Interviewer: The target is the EPS-associated MarR family transcriptional regulator from Kerstersia gyiorum.

Target sequence: MHKDMSNEYHLKVMQLISKDPDISQRELAARLGVSLGKVNYCMKALVGKGLVKIQNFRNSQNKVGYVYLLTPEGVASKARLTVQYLKIRVKEYDALKEEIAELQRDLEANESVMFCREDV

Starting minibinder: EEHKPLRSSARLRRSEDGEYYLTFRMIASDGAIINARVPVDAPGGRVSRERVREGMREVWRAFLKMQ

Predicted complex (target, then binder):
Amino acid sequence: MHKDMSNEYHLKVMQLISKDPDISQRELAARLGVSLGKVNYCMKALVGKGLVKIQNFRNSQNKVGYVYLLTPEGVASKARLTVQYLKIRVKEYDALKEEIAELQRDLEANESVMFCREDV
Amino acid sequence: EEHKPLRSSARLRRSEDGEYYLTFRMIASDGAIINARVPVDAPGGRVSRERVREGMREVWRAFLKMQ
Repeated sequence: MHKDMSNEYHLKVMQLISKDPDISQRELAARLGVSLGKVNYCMKALVGKGLVKIQNFRNSQNKVGYVYLLTPEGVASKARLTVQYLKIRVKEYDALKEEIAELQRDLEANESVMFCREDV
Repeated sequence: EEHKPLRSSARLRRSEDGEYYLTFRMIASDGAIINARVPVDAPGGRVSRERVREGMREVWRAFLKMQ
């Protein structure tokens, strides 16, 4: 399996493509906080896996149109990754929630001590 | 072709360069999600329903060729 965050980026790209028919690769890069080259690499990986297809075509007015699609395999992959990352995010949320509660207890203890000091 | 999308929609958009285009979104019977961008002439910022339908057929034909 890939060791970096590539599956997370694959999911995010597929989510954005699925939601926004007008999104460009440049806009994808901006929203994902990565370089345009990284987006291009990710798109090539998704195409190579058969999850996304991209084609231009000449319309009836002799202008170039573009089609990009999430294949049925891409839709299924997006669904599986969504479930996987939802589970990961819930686990991270629970851990963060506990960490915040601990920090809040520490802060309240310090505030109690500070508030008991009424001098300059 | 004999297959039709389960759902389809279109919007007229204008790029930052002032060029008009139609965006299409379609869902095929096998579950594929199709997005498309087709340049168009839109005098007065308007596009006829006939032009939109033509664009939709063009996108659908292109999708079928990708199968």

Designer: Every structure and outcome here reflects a computed view of the interface, not a laboratory measurement.

Interviewer: The first step combines D30V, G31F and I34W. The binder's loop residue D30 rests on target P72, while on its third strand G31 grazes target V75 and I34 grazes target V67, Y68 and L69. Is the variant expected to bind less well than the start?

Designer: Yes, far weaker binding is predicted, so the starting design remains the incumbent, the best so far. The variant cannot be placed reliably on the target. The added bulk may crowd the interface, but no single substitution can be blamed.

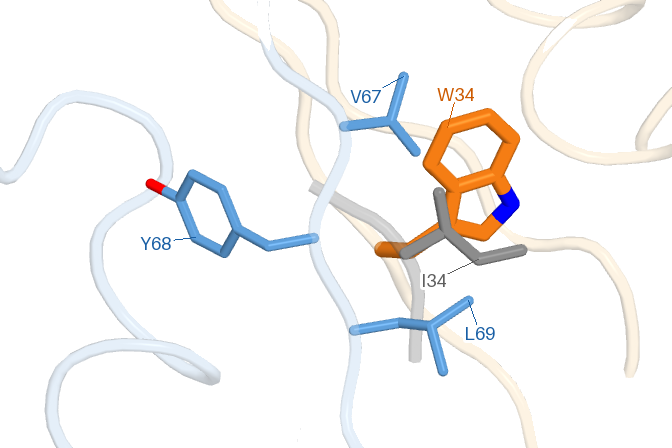
Binder I34W beside target V67, Y68 and L69, with the old side chain gray, the new one orange and target residues blue. Only one of the repeated predictions is pictured each time, with dashes for its possible hydrogen bonds; the text goes by what most predictions agree on, which may be fewer bonds.

Interviewer: M56, on the binder's helix, makes no lasting contact with the target. Is predicted binding lost with M56Q?

Designer: No, it's predicted to be preserved, and the incumbent stays. Glutamine doesn't engage the target either, which probably explains the indifference.

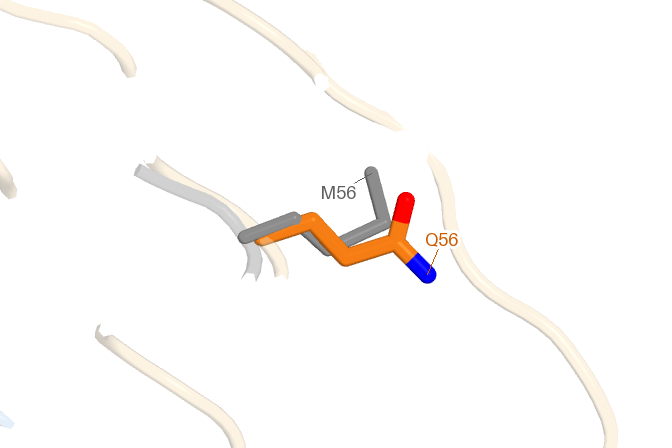
Binder M56Q, with no target residue near enough to draw.

Interviewer: V38, on the binder's third strand, lies against target N59. Does V38G improve complementarity?

Designer: No, modelled binding is essentially unchanged, so valine stays. Glycine only brushes target G65, and binder P39 leaves target V64. Possibly in compensation, binder R37 gains a hydrogen bond to the target's D22 backbone, and binder V59 meets target F57.

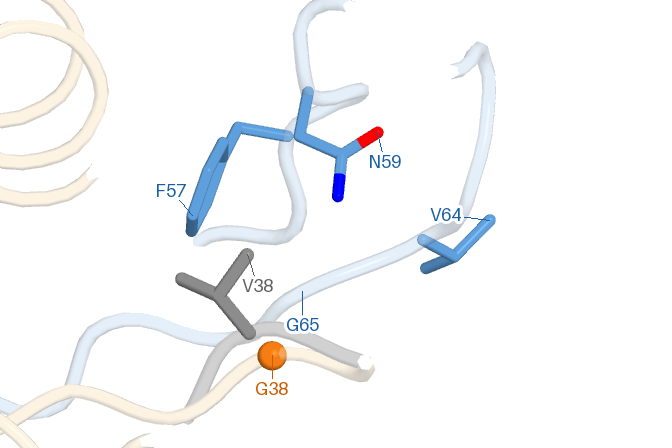
Binder V38G with target F57, N59, V64 and G65.

Interviewer: Binder I34 only skims target V67, Y68 and L69. With I34P, would the binder be expected to hold on more firmly?

Designer: No, less firmly in the prediction, and isoleucine stays. Proline sits against target L69, but binder I33 loses its backbone hydrogen bond with target L70, and binder D30 and A32 come off target P72. Proline has a constrained backbone and no amide hydrogen, so it likely distorts the strand that pairs with the target.

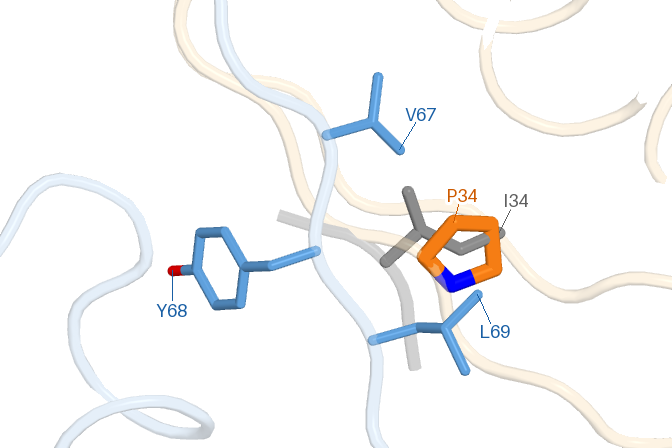
Binder I34P with target V67, Y68 and L69.

Interviewer: T23, on the binder's second strand, contacts target D22. Is T23V predicted to give the target a stronger partner?

Designer: Yes, a stronger partner is predicted, and T23V is carried forward. Valine keeps the contact with target D22 and adds P21. Swapping a hydroxyl for a methyl preserves the branched shape and probably suits the nonpolar proline ring better.

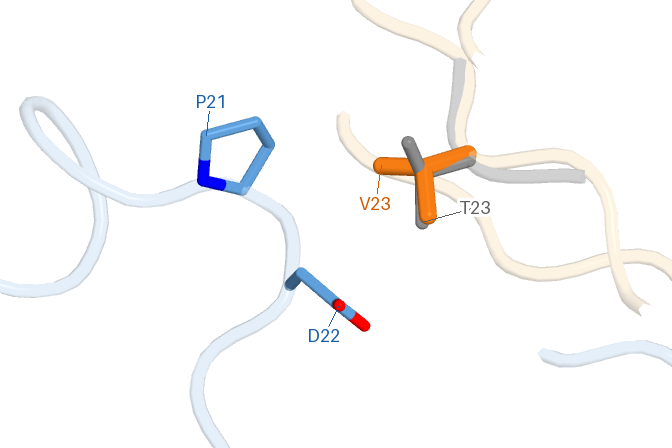
Binder T23V with target P21 and D22.

Interviewer: V59, on the binder's helix, lightly touches target F57 and V67. Before V59Y goes on an order sheet, does it hurt modelled binding?

Designer: Yes, predicted binding suffers badly, and the incumbent stands. No dependable bound arrangement emerges, so there are no new contacts to read. My inference is that tyrosine is too large for the space between helix and target.

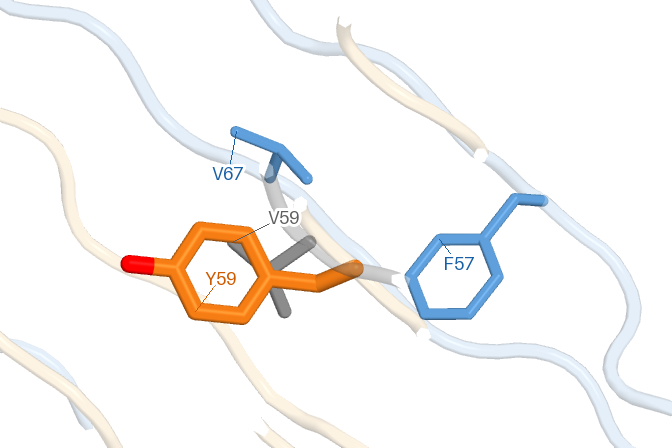
Binder V59Y with target F57 and V67.

Interviewer: I33, on the binder's third strand, pairs its backbone with target L70 and nestles against target L70 and V75. Is weaker binding expected from I33F?

Designer: Yes, much weaker binding is predicted, so it isn't kept. The backbone bond survives, but the ring lies against target S18 and gives up the packing with L70 and V75. In this design, losing the nonpolar contact with target L70 may be part of the cost.

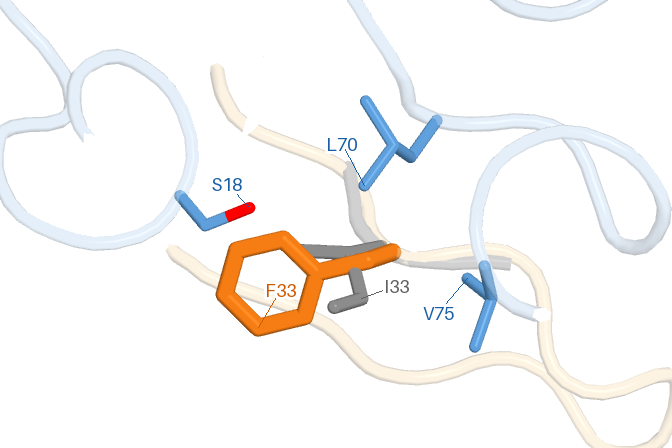
Binder I33F with target S18, L70 and V75.

Interviewer: In the incumbent, helix residue E54 just reaches target S60. Is computed binding lost with E54Q?

Designer: No, it's expected to hold steady, and the incumbent is unchanged. Glutamine forms a hydrogen bond with target S60, but that may be worth little when water can satisfy the same groups.

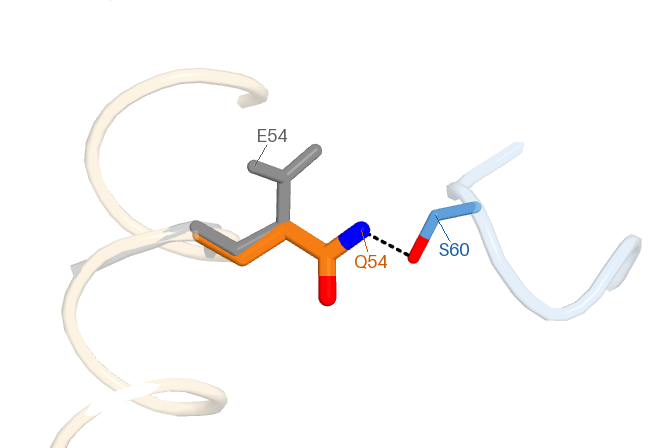
Binder E54Q with target S60.

Interviewer: R25, on the binder's second strand, hydrogen-bonds to the backbone of target S18. Does R25V improve the fit?

Designer: No, computed binding worsens, and arginine stays. Valine touches target P21 but cannot replace that bond. Binder N35 also loses its hydrogen bond to the target's I17 backbone, and binder I33 its packing against target L70. Arginine's long, polar reach seems to steady this whole patch.

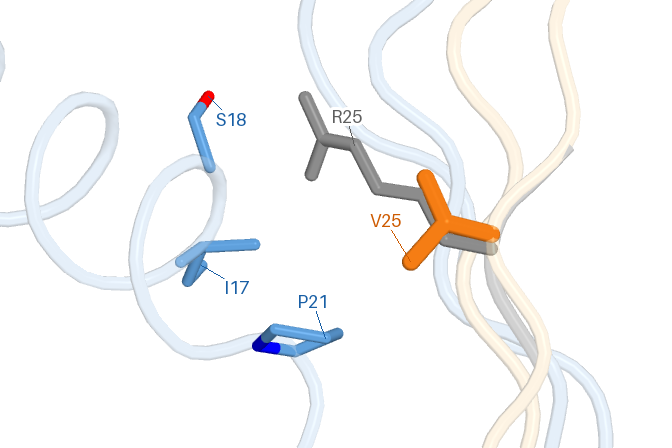
Binder R25V with target I17, S18 and P21.

Interviewer: M66, near the end of the binder's helix, fits among target K53, I54, Q55, V67 and L69, with a backbone hydrogen bond to K53. Would M66L be expected to give a firmer hold?

Designer: No, a looser one is predicted, so methionine remains. Leucine retains the hydrogen bond and the contacts with target K53 and Q55, but loses I54, V67 and L69. The longer, unbranched methionine probably reaches where leucine cannot.

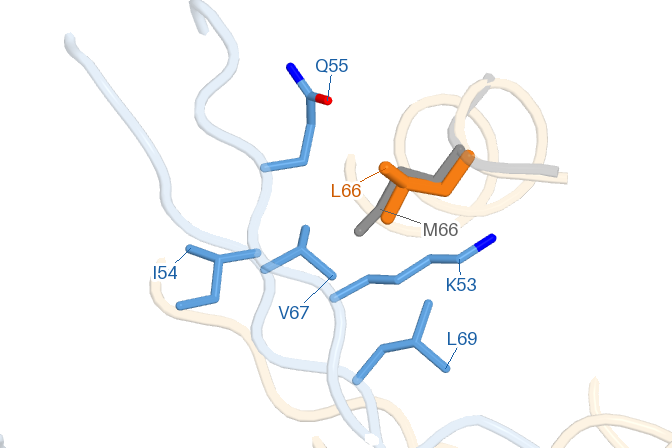
Binder M66L with target K53, I54, Q55, V67 and L69.

Interviewer: Its helix neighbour, binder K65, has no consistent contact with the target. Is K65R predicted to make a stronger partner?

Designer: No, an equivalent one by prediction, and lysine stays. Arginine keeps the positive charge and likewise finds no regular partner on the target.

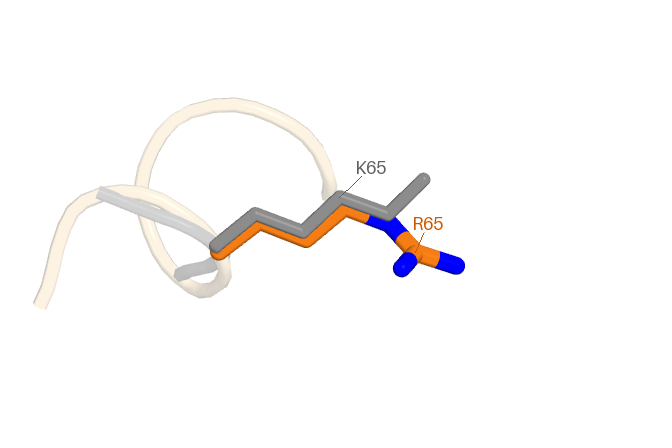
Binder K65R, with no target residue close enough to show.

Interviewer: A62, on the binder's helix, sits against target F57. Before I order A62G, is it expected to hurt binding?

Designer: Yes, modelled binding drops sharply, and the incumbent holds. Glycine loses target F57 and merely grazes Q55. Binder M66 slips off target I54 and V67, although binder A32 picks up target T71. Removing the methyl likely leaves a gap, and glycine may also loosen the helix.

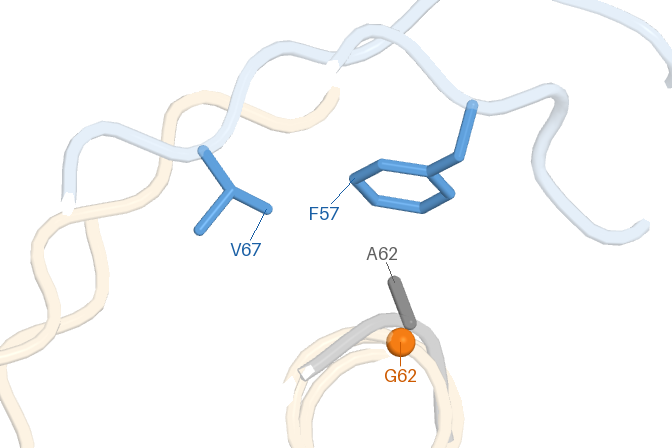
Binder A62G with target F57 and V67.

Interviewer: From that same alanine against target F57, is the A62V variant expected to bind less well than the incumbent?

Designer: No, better binding is predicted, and A62V joins T23V in the incumbent. Valine contacts target Q55, F57 and V67, and binder V38 now meets F57 too. Together with the glycine result, this suggests a largely nonpolar hollow that alanine only partly fills.

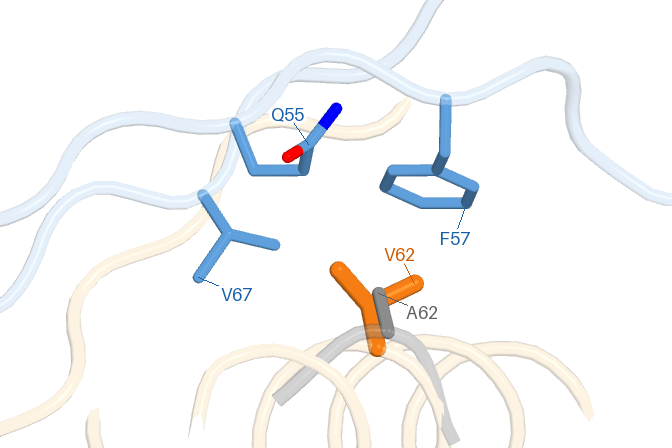
Binder A62V with target Q55, F57 and V67.

Interviewer: The next step combines E1Q, A32S and I33L. Binder E1, in the terminal loop, has no stable target contact. On the third strand, A32 rests on target P72, and I33 touches target L70 and V75 while pairing with L70's backbone. Is modelled binding lost?

Designer: No, a gain is predicted, and all three are carried forward. Binder Q1 remains unengaged, and S32 only skims target L70, T71 and P72. Binder L33 keeps both the backbone bond and the packing with target L70, while trading V75 for S18. Leucine's shape may suit that spot, but its contribution isn't isolated. Binder V38 also loses its contact with target F57.

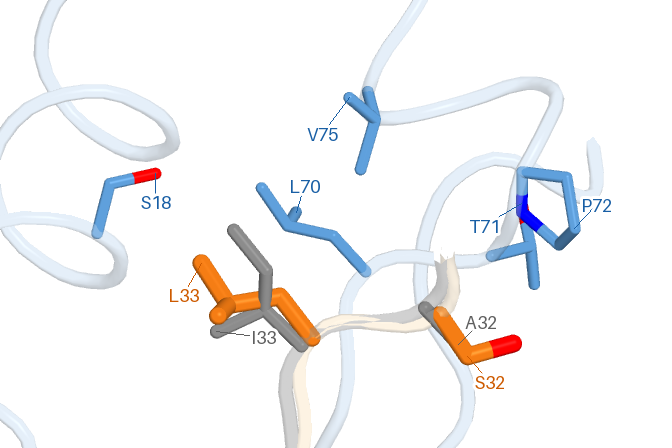
Binder I33L and A32S with target S18, L70, T71, P72 and V75.

Interviewer: Binder L33 now lies against target S18 and L70. Does L33F improve complementarity?

Designer: No, predicted binding is about the same, so leucine stays. The ring contacts target I17, S18 and L70, with the backbone bond intact. Nearby contacts reshuffle: binder S32 gains target T71 and P72, binder I34 shifts from target L69 to V67, and binder D30 and N35 lose packing with target P72 and Y68, respectively.

Phenylalanine fared much worse here earlier, in a slightly different design. This time it stays against target L70, which may explain why it is tolerated.

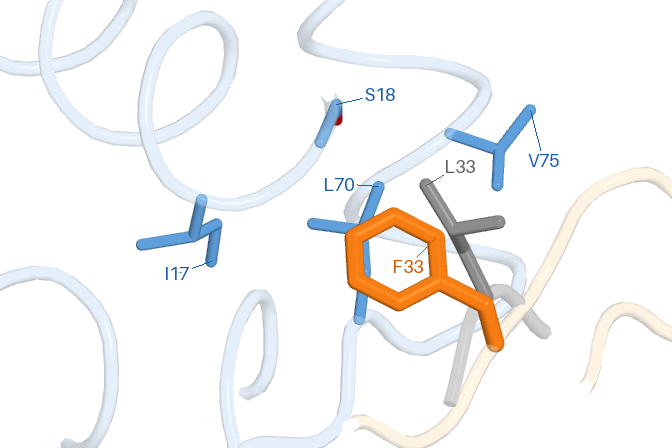
Binder L33F with target I17, S18, L70 and V75.

Interviewer: A36, on the binder's third strand, presses against target V67. Would A36I be expected to hold the target more firmly?

Designer: No, far less firmly according to the prediction, and alanine stays. The variant finds no convincing position on the target. The chains pair through their backbones on either side of this residue, so there is probably no room for isoleucine.

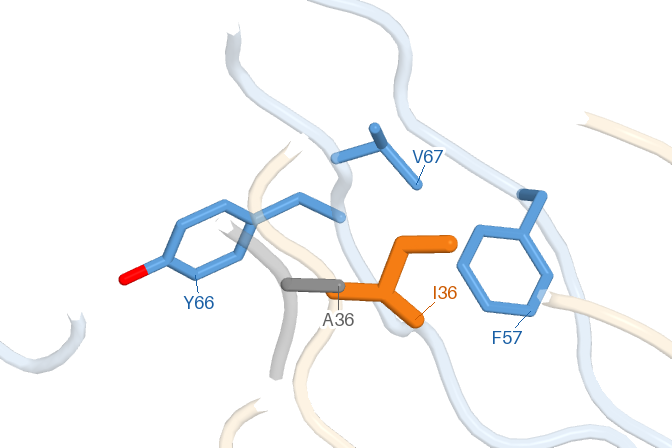
Binder A36I laid onto the earlier design's pose, with target F57, Y66 and V67.

Interviewer: Which design is best overall?

Designer: The one carrying E1Q, T23V, A32S, I33L and A62V. It is predicted to bind far better than the start, with a confidently modelled interface.

Final sequence: QEHKPLRSSARLRRSEDGEYYLVFRMIASDGSLINARVPVDAPGGRVSRERVREGMREVWRVFLKMQ

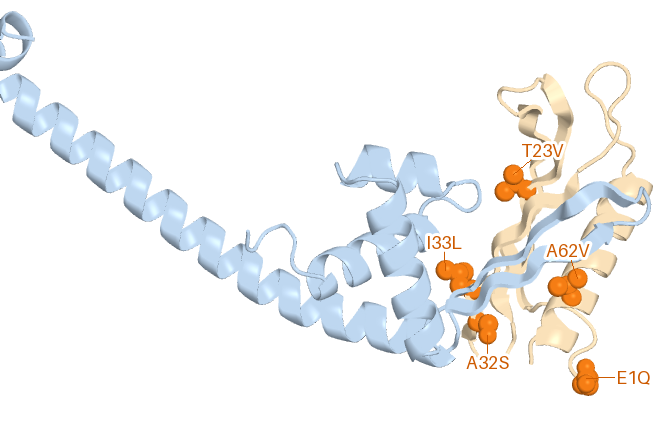
The final complex, with the target pale blue, the binder pale orange and side chains that differ from the start as orange spheres.

Interviewer: What does this target want from a binder?

Designer: The predictions favor a strand whose backbone at binder positions 33, 35 and 37 pairs with target L70, Y68 and Y66. Along it, they favor a small residue at 36 and a nonpolar one at 33, such as leucine, that stays against target L70.

Beside that strand, binder V23 covers target P21, while binder R13 and R37 form salt bridges with target D22 and binder Y21 hydrogen-bonds to it. Binder R25 and N35 supply hydrogen bonds to the target's backbone around I17 and S18.

On the binder's helix, the predictions favor valine at 62, against target Q55, F57 and V67, and a flexible methionine at 66 that reaches target I54, V67 and L69. The substitutions at binder positions 38, 54, 56 and 65 make little predicted difference.

The predictions disfavor proline in the pairing strand, glycine at 62, shorter replacements for binder R25 or M66, and bulky side chains at binder positions 36 and 59, where space appears tight.